User: The target is a 4Fe-4S ferredoxin from the Patescibacteria group.

Target sequence: MPDFKPKIFQQGDRQAVVFHGLCKGCGLCILRCPKKAISFSKDDVGIYHTPTVVINLQKCQQCGLCEIICPDSAILIKK

Starting nanobody, numbered sequentially along the chain: EVQLVESGGRLVRTGGSLRLSCAASGRTSNINPFGWFRQAPGKEREVVAAINVRLDKTWHADFVKGRFTISRDNAKNTVYLQMNSLKPEDTAVYYCAAATYDPETGEWDDYWGQGTQVTVSS

Predicted structure:
Amino acid sequence: MPDFKPKIFQQGDRQAVVFHGLCKGCGLCILRCPKKAISFSKDDVGIYHTPTVVINLQKCQQCGLCEIICPDSAILIKK
Amino acid sequence: EVQLVESGGRLVRTGGSLRLSCAASGRTSNINPFGWFRQAPGKEREVVAAINVRLDKTWHADFVKGRFTISRDNAKNTVYLQMNSLKPEDTAVYYCAAATYDPETGEWDDYWGQGTQVTVSS
């Protein structure tokens, strides 16, 4: 099951990418997102069977903070 | 499109050290993350360590913390796994893996090496 296939959130050219195979479910990105665009997934689990995250691109302003702070490097933000 | 070739797996004694290498070739400019998995006999494959290539930031699974260190060369086409204080439970086939983004299709794929056997004896 563990791999490097990501979950992709897309709005036009904007993309947020979550590597569920790396995510340990700590929730730091949720806490720190200044636009509160990130929440725990109800359906997707990560490396330890903990929830990964979903990213609402309608709220997200592509600041990249979640990519930088993620201790698992499980989030990429592409513009 | 990306080929990954591991090397360095061999038999070592408990407490020993070993360094694995993985060279990437092909369309390597969009690799991220880049790292290592392992699969022991009768067990599910598990992630060992990875690098966020864009931020040059390392990740290690909790079970190897302090014993294994991932790194890469300046050309960013080769990753290494330095394995210290090896234990019999580290015995596994170690796989190099990478994710890539294809800007023409907008899709992500992962690529895998053939694996290199590490055996830790008592």

All structures and effects on binding here are computed, not measured. What does A99W do to the nanobody?

Expert: A99W is predicted to destabilize the complex severely. In CDR3, the binder's Ala99 rests its methyl group against the target's Phe19. With tryptophan there is no reliable binding pose, possibly because the indole is too large for the space. The starting design remains the template, the best design so far.

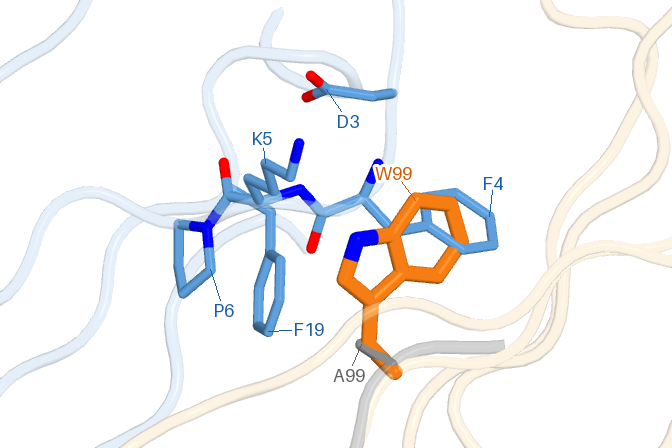
A99W laid onto the template's pose near target Phe4 and Phe19, with the old side chain gray, the new one orange and target residues blue. Only one of the repeated predictions is pictured each time, with dashes for its possible hydrogen bonds; the text counts only contacts that most of the models share.

User: What about K57I, in CDR2?

Expert: Predicted affinity falls sharply with K57I. The binder's Lys57 hydrogen-bonds to the backbone of target Ile68 and Cys70. Isoleucine has neither the reach nor the amino group for this, which may be why the mutant cannot be placed with confidence.

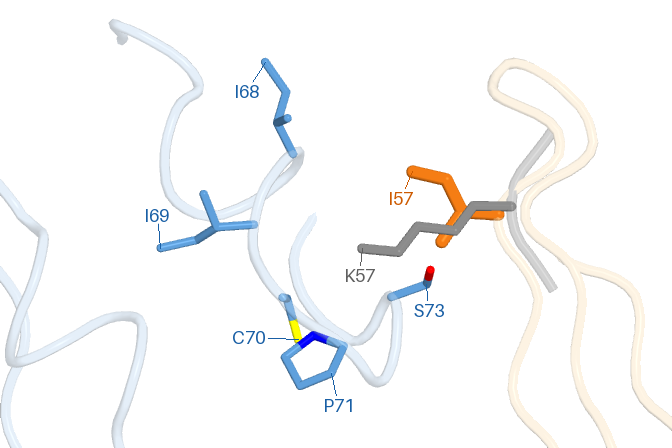
K57I overlaid on the template's pose, beside target Ile68 and Cys70.

User: How does A99F fare?

Expert: A99F is far inferior by the score. Phenylalanine could in principle stack on the target's Phe19, where alanine packs, but no dependable complex emerges. The likely reading is that this ring also needs too much room.

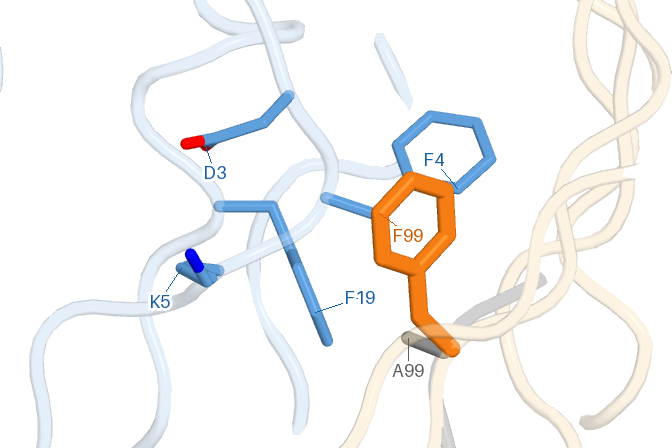
A99F superimposed on the template's pose, with target Phe4 and Phe19.

User: And A99D?

Expert: A99D is predicted to be strongly deleterious, and its binding mode is uncertain. Aspartate is much smaller than the aromatics, so bulk may not be the only issue. Putting a carboxylate against the target's Phe19 probably strips water from a charge without giving it a partner.

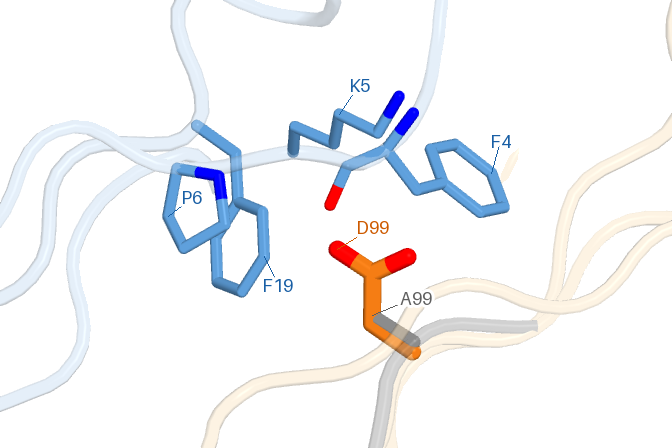
A99D set onto the template's pose, near target Phe4 and Phe19.

User: What happens with D110Y?

Expert: D110Y is predicted to destabilize the complex greatly. The binder's Asp110, in CDR3, lies near the like charge of target Asp3, but it also hydrogen-bonds to the backbone of target Phe4 and fits against Phe4 and Lys5. Tyrosine yields no trustworthy pose, suggesting that these contacts outweigh any repulsion.

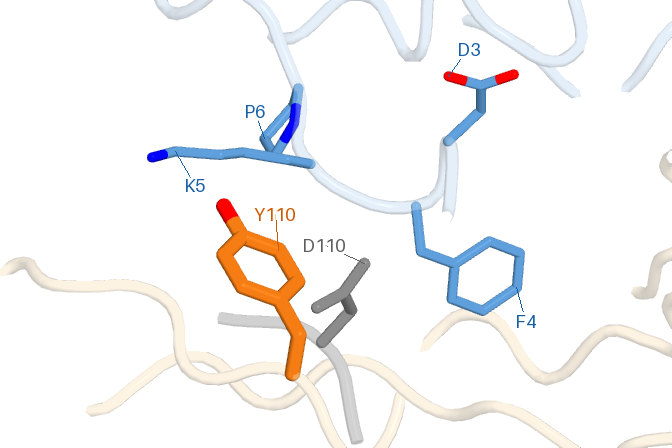
D110Y with target Asp3, Phe4 and Lys5.

User: What does G106H do?

Expert: Predicted affinity rises with G106H. Gly106, in the binder's CDR3, only grazes the target's Gln15, whereas His106 hydrogen-bonds to it through its own backbone. The binder's Asp110 also gains a salt bridge to target Lys5. Since the imidazole does not make the new bond, replacing a flexible glycine may help by settling the loop. This mutant becomes the template.

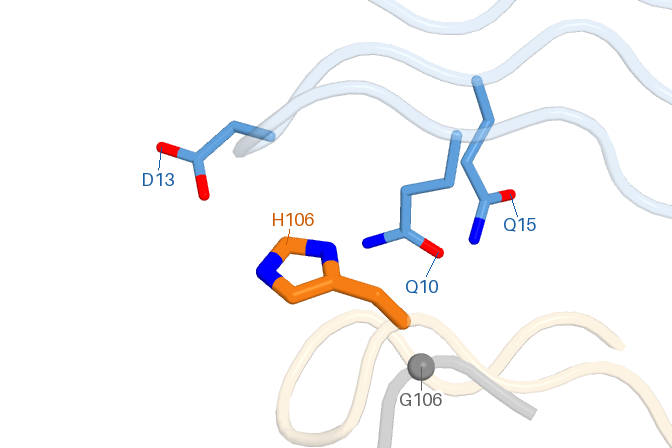
G106H with target Gln10, Asp13 and Gln15.

User: How does D110Y behave with His106 in place?

Expert: D110Y is again far inferior by the score. It removes the carboxylate that now pairs with the target's Lys5, and the mutant has no well-defined place on the target. The binder keeps Asp110.

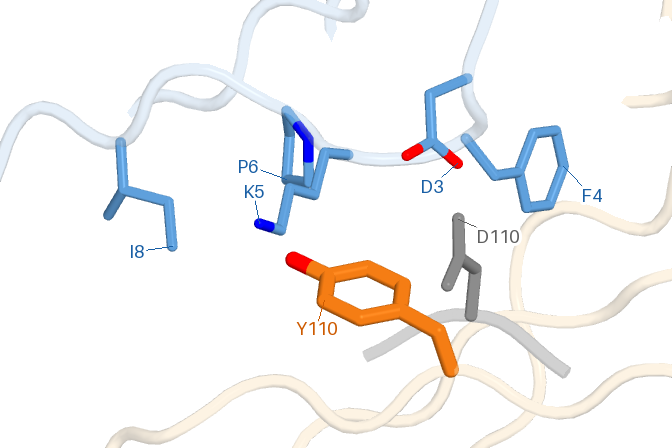
D110Y beside target Asp3, Phe4, Lys5 and Ile8.

User: What about P33V, in CDR1?

Expert: P33V is predicted to be beneficial. Valine keeps proline's contacts with target Phe4 and Phe19 and reaches Leu76 as well, so a branched hydrocarbon seems to suit this nonpolar patch. Next door, the binder's Asn32 now touches target Leu76 and hydrogen-bonds to Lys78. In the framework, Arg45 gains packing against target Pro2, while Glu44 loses contact with Pro2, and Phe37 with both Pro2 and Asp3. Val33 is carried forward with His106.

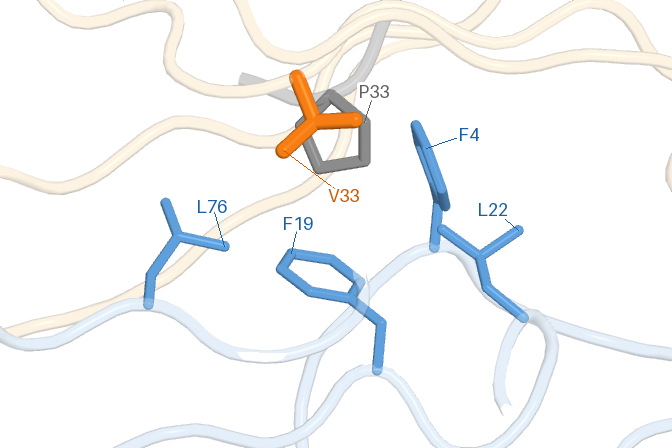
P33V among target Phe4, Phe19, Leu22 and Leu76.

User: And its neighbour, F34W?

Expert: Predicted affinity falls steeply with F34W. Both the old and new side chains merely brush the target's Phe4, so the contacts do not explain the result. Phe34 stays.

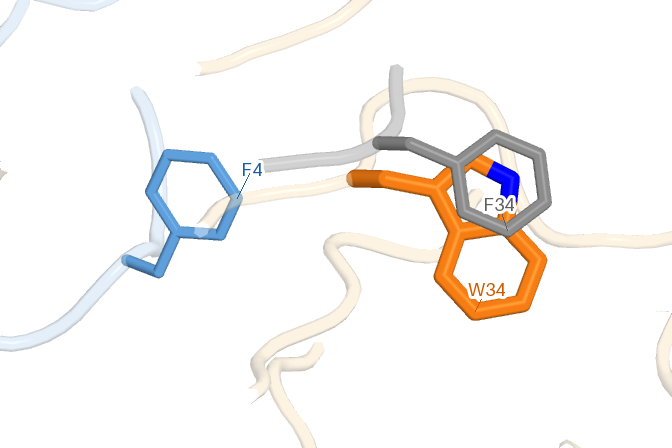
F34W next to target Phe4.

User: How does A99D do on this template?

Expert: A99D is predicted to destabilize this complex severely too. The binder's Ala99 now lies against both Phe4 and Phe19 of the target. Aspartate gives no credible pose, consistent with a charge being unwelcome beside two nonpolar rings.

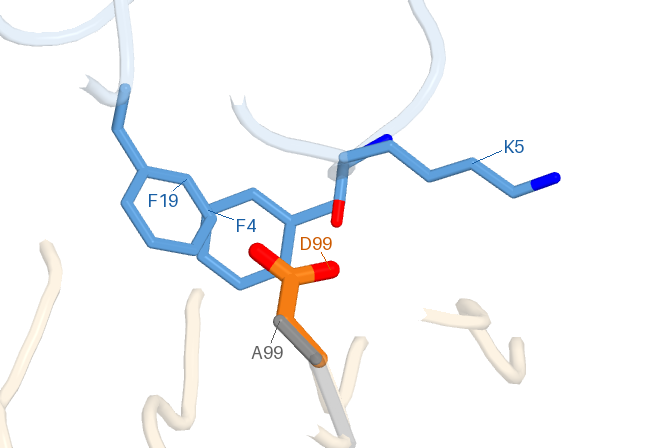
A99D laid onto the template's pose, by target Phe4, Lys5 and Phe19.

User: What is the prediction for D110F?

Expert: D110F is predicted to be highly deleterious, and the mutant's position on the target is unresolved. A phenyl side chain cannot replace aspartate's hydrogen bond to the backbone of target Phe4, and like tyrosine it may be too bulky.

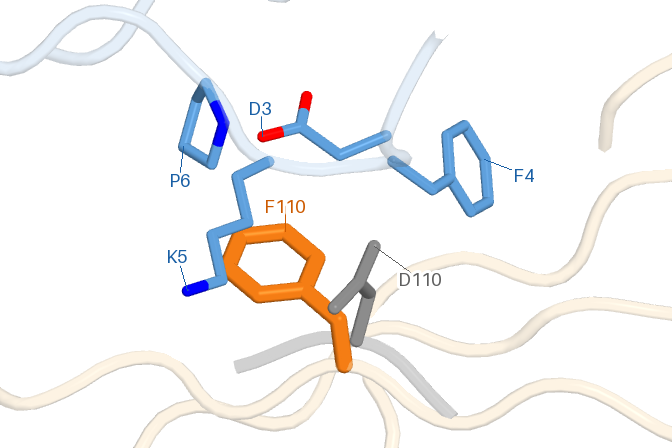
D110F overlaid on the template's pose, near target Asp3, Phe4 and Lys5.

User: And K57I, with Val33 and His106 present?

Expert: K57I remains far inferior by the score. In the template, Lys57 still bonds to the backbone of target Ile68 and Cys70, and with isoleucine no convincing pose appears. The gains in the other loops apparently cannot make up for it.

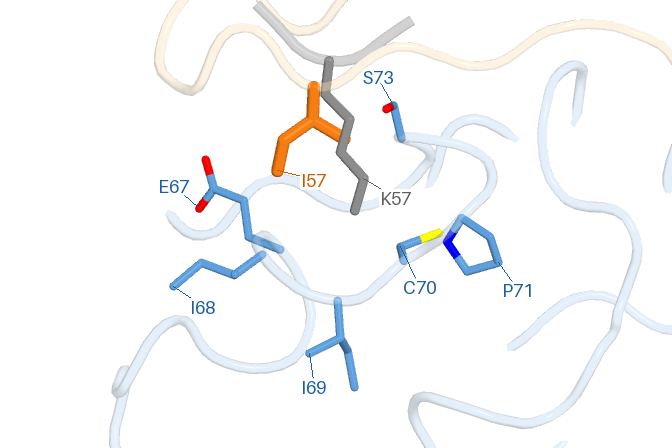
K57I with target Ile68, Cys70 and their neighbours.

User: What does Y101R do?

Expert: Y101R is predicted to stabilize the complex. Tyr101, in the binder's CDR3, leans on the target's Lys78. Arginine preserves that packing despite the like charge and adds a hydrogen bond to target Gln15, while the binder's Asp109 gains a salt bridge with target Lys5. A long, flexible side chain tipped with hydrogen-bond donors plausibly serves both Lys78 and Gln15. Arg101 joins the template.

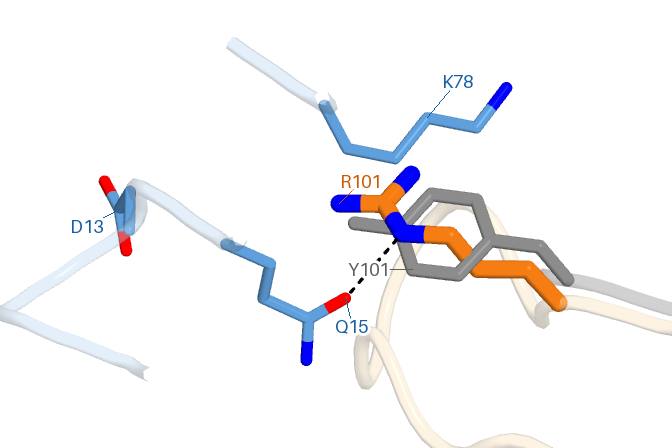
Y101R with target Asp13, Gln15 and Lys78.

User: How about A99E?

Expert: With A99E, predicted affinity falls a long way. Alanine's fit against target Phe4 and Phe19 gives way to an uncertain pose. Glutamate adds both length and charge, and every substitution tried here fits the idea of a tight, nonpolar site.

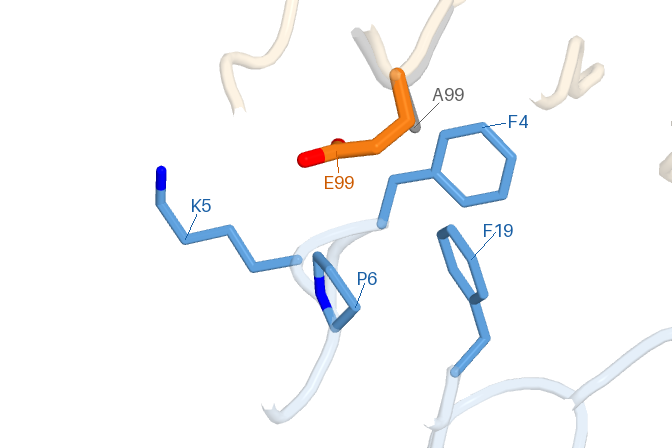
A99E near target Phe4, Pro6 and Phe19.

User: What happens with H106A?

Expert: H106A is inferior by the score. Alanine retains the backbone hydrogen bond to target Gln15 but loses the contact that histidine makes with target Asp13 in this template. That suggests the side chain contributes something beyond simply replacing glycine, and His106 is kept.

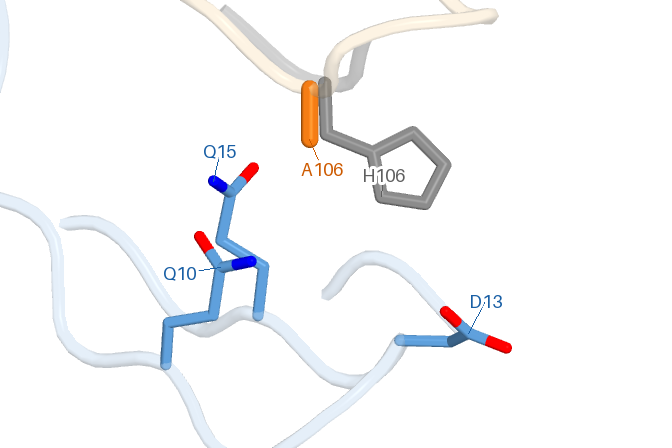
H106A beside target Gln10, Asp13 and Gln15.

User: And R101W?

Expert: R101W is predicted to be strongly deleterious. Tryptophan touches target Gln15 and Lys78 but lacks arginine's hydrogen bond to Gln15. Elsewhere, the binder's Asn32 and Val33 lose target Leu76 and its Arg45 loses target Met1, although its Asp62 gains a hydrogen bond to target Tyr48. Neither aromatic residue at position 101 bonds to Gln15, which may partly explain the preference for arginine.

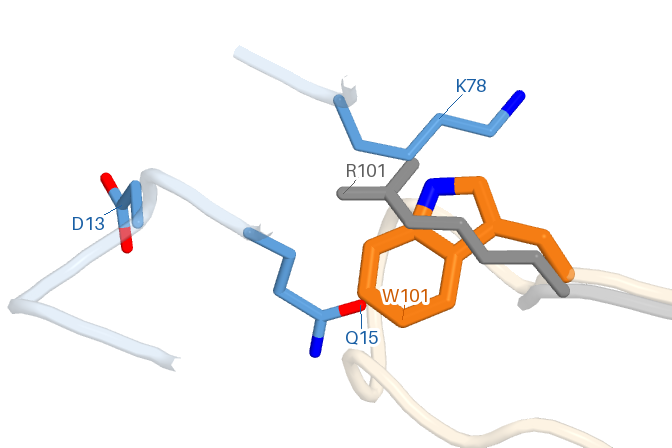
R101W with target Asp13, Gln15 and Lys78.

User: What about D110N?

Expert: D110N is predicted to destabilize the complex greatly. Asparagine is about the size of aspartate and removes the like charge near target Asp3, yet it only skims Asp3, Phe4 and Pro6, without the hydrogen bond to the Phe4 backbone. The binder's Val33 also loses target Leu76, and its Asp109 loses the salt bridge to target Lys5. Bulk cannot readily explain this, so the carboxylate itself appears to matter.

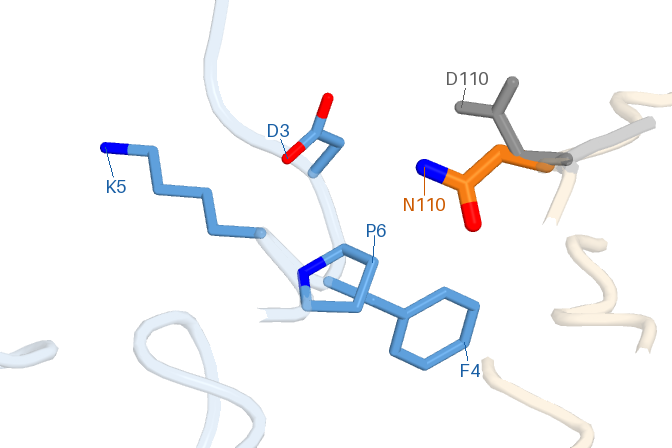
D110N among target Asp3, Phe4, Lys5 and Pro6.

User: Which design ranks highest overall?

Expert: The mutant combining P33V, Y101R and G106H does. It is far superior to the start by the score, and its interface is predicted with confidence.

Its sequence: EVQLVESGGRLVRTGGSLRLSCAASGRTSNINVFGWFRQAPGKEREVVAAINVRLDKTWHADFVKGRFTISRDNAKNTVYLQMNSLKPEDTAVYYCAAATRDPETHEWDDYWGQGTQVTVSS

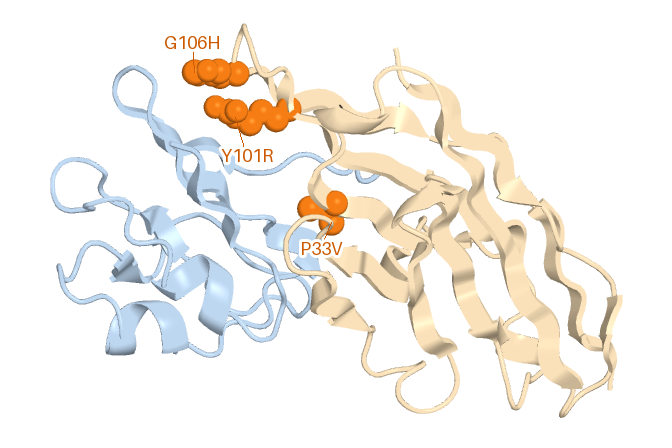
The whole final complex, with the target pale blue, the binder pale orange and the side chains that differ from the start as orange spheres.

User: What does this target want from a binder?

Expert: The predictions favor compact nonpolar side chains against the target's Phe4 and Phe19: valine at binder position 33, which also reaches target Leu76, and alanine at 99. Around that patch they favor specific polar residues in the binder, with Lys57 and Asp110 bonding to the target's backbone, Arg101 bonding to its Gln15, and His106 engaging its Asp13 and Gln15.

The modelled interface also includes the binder's Trp108 against target Pro6, Ile8, Val17 and Phe19, and its Trp59 against target Leu22, Lys24, Ile47 and Asp72. Salt bridges join binder Arg54 to target Glu67 and binder Asp62 to target Lys24. No mutant tests these positions, so their value is inferred from contacts alone.

The predictions argue against bulk or negative charge at binder position 99, isoleucine at 57, tryptophan at 34, aromatics at 101 and very small residues at 106. They also disfavor trading Asp110 for an amide or an aromatic ring, even though it sits near a like charge.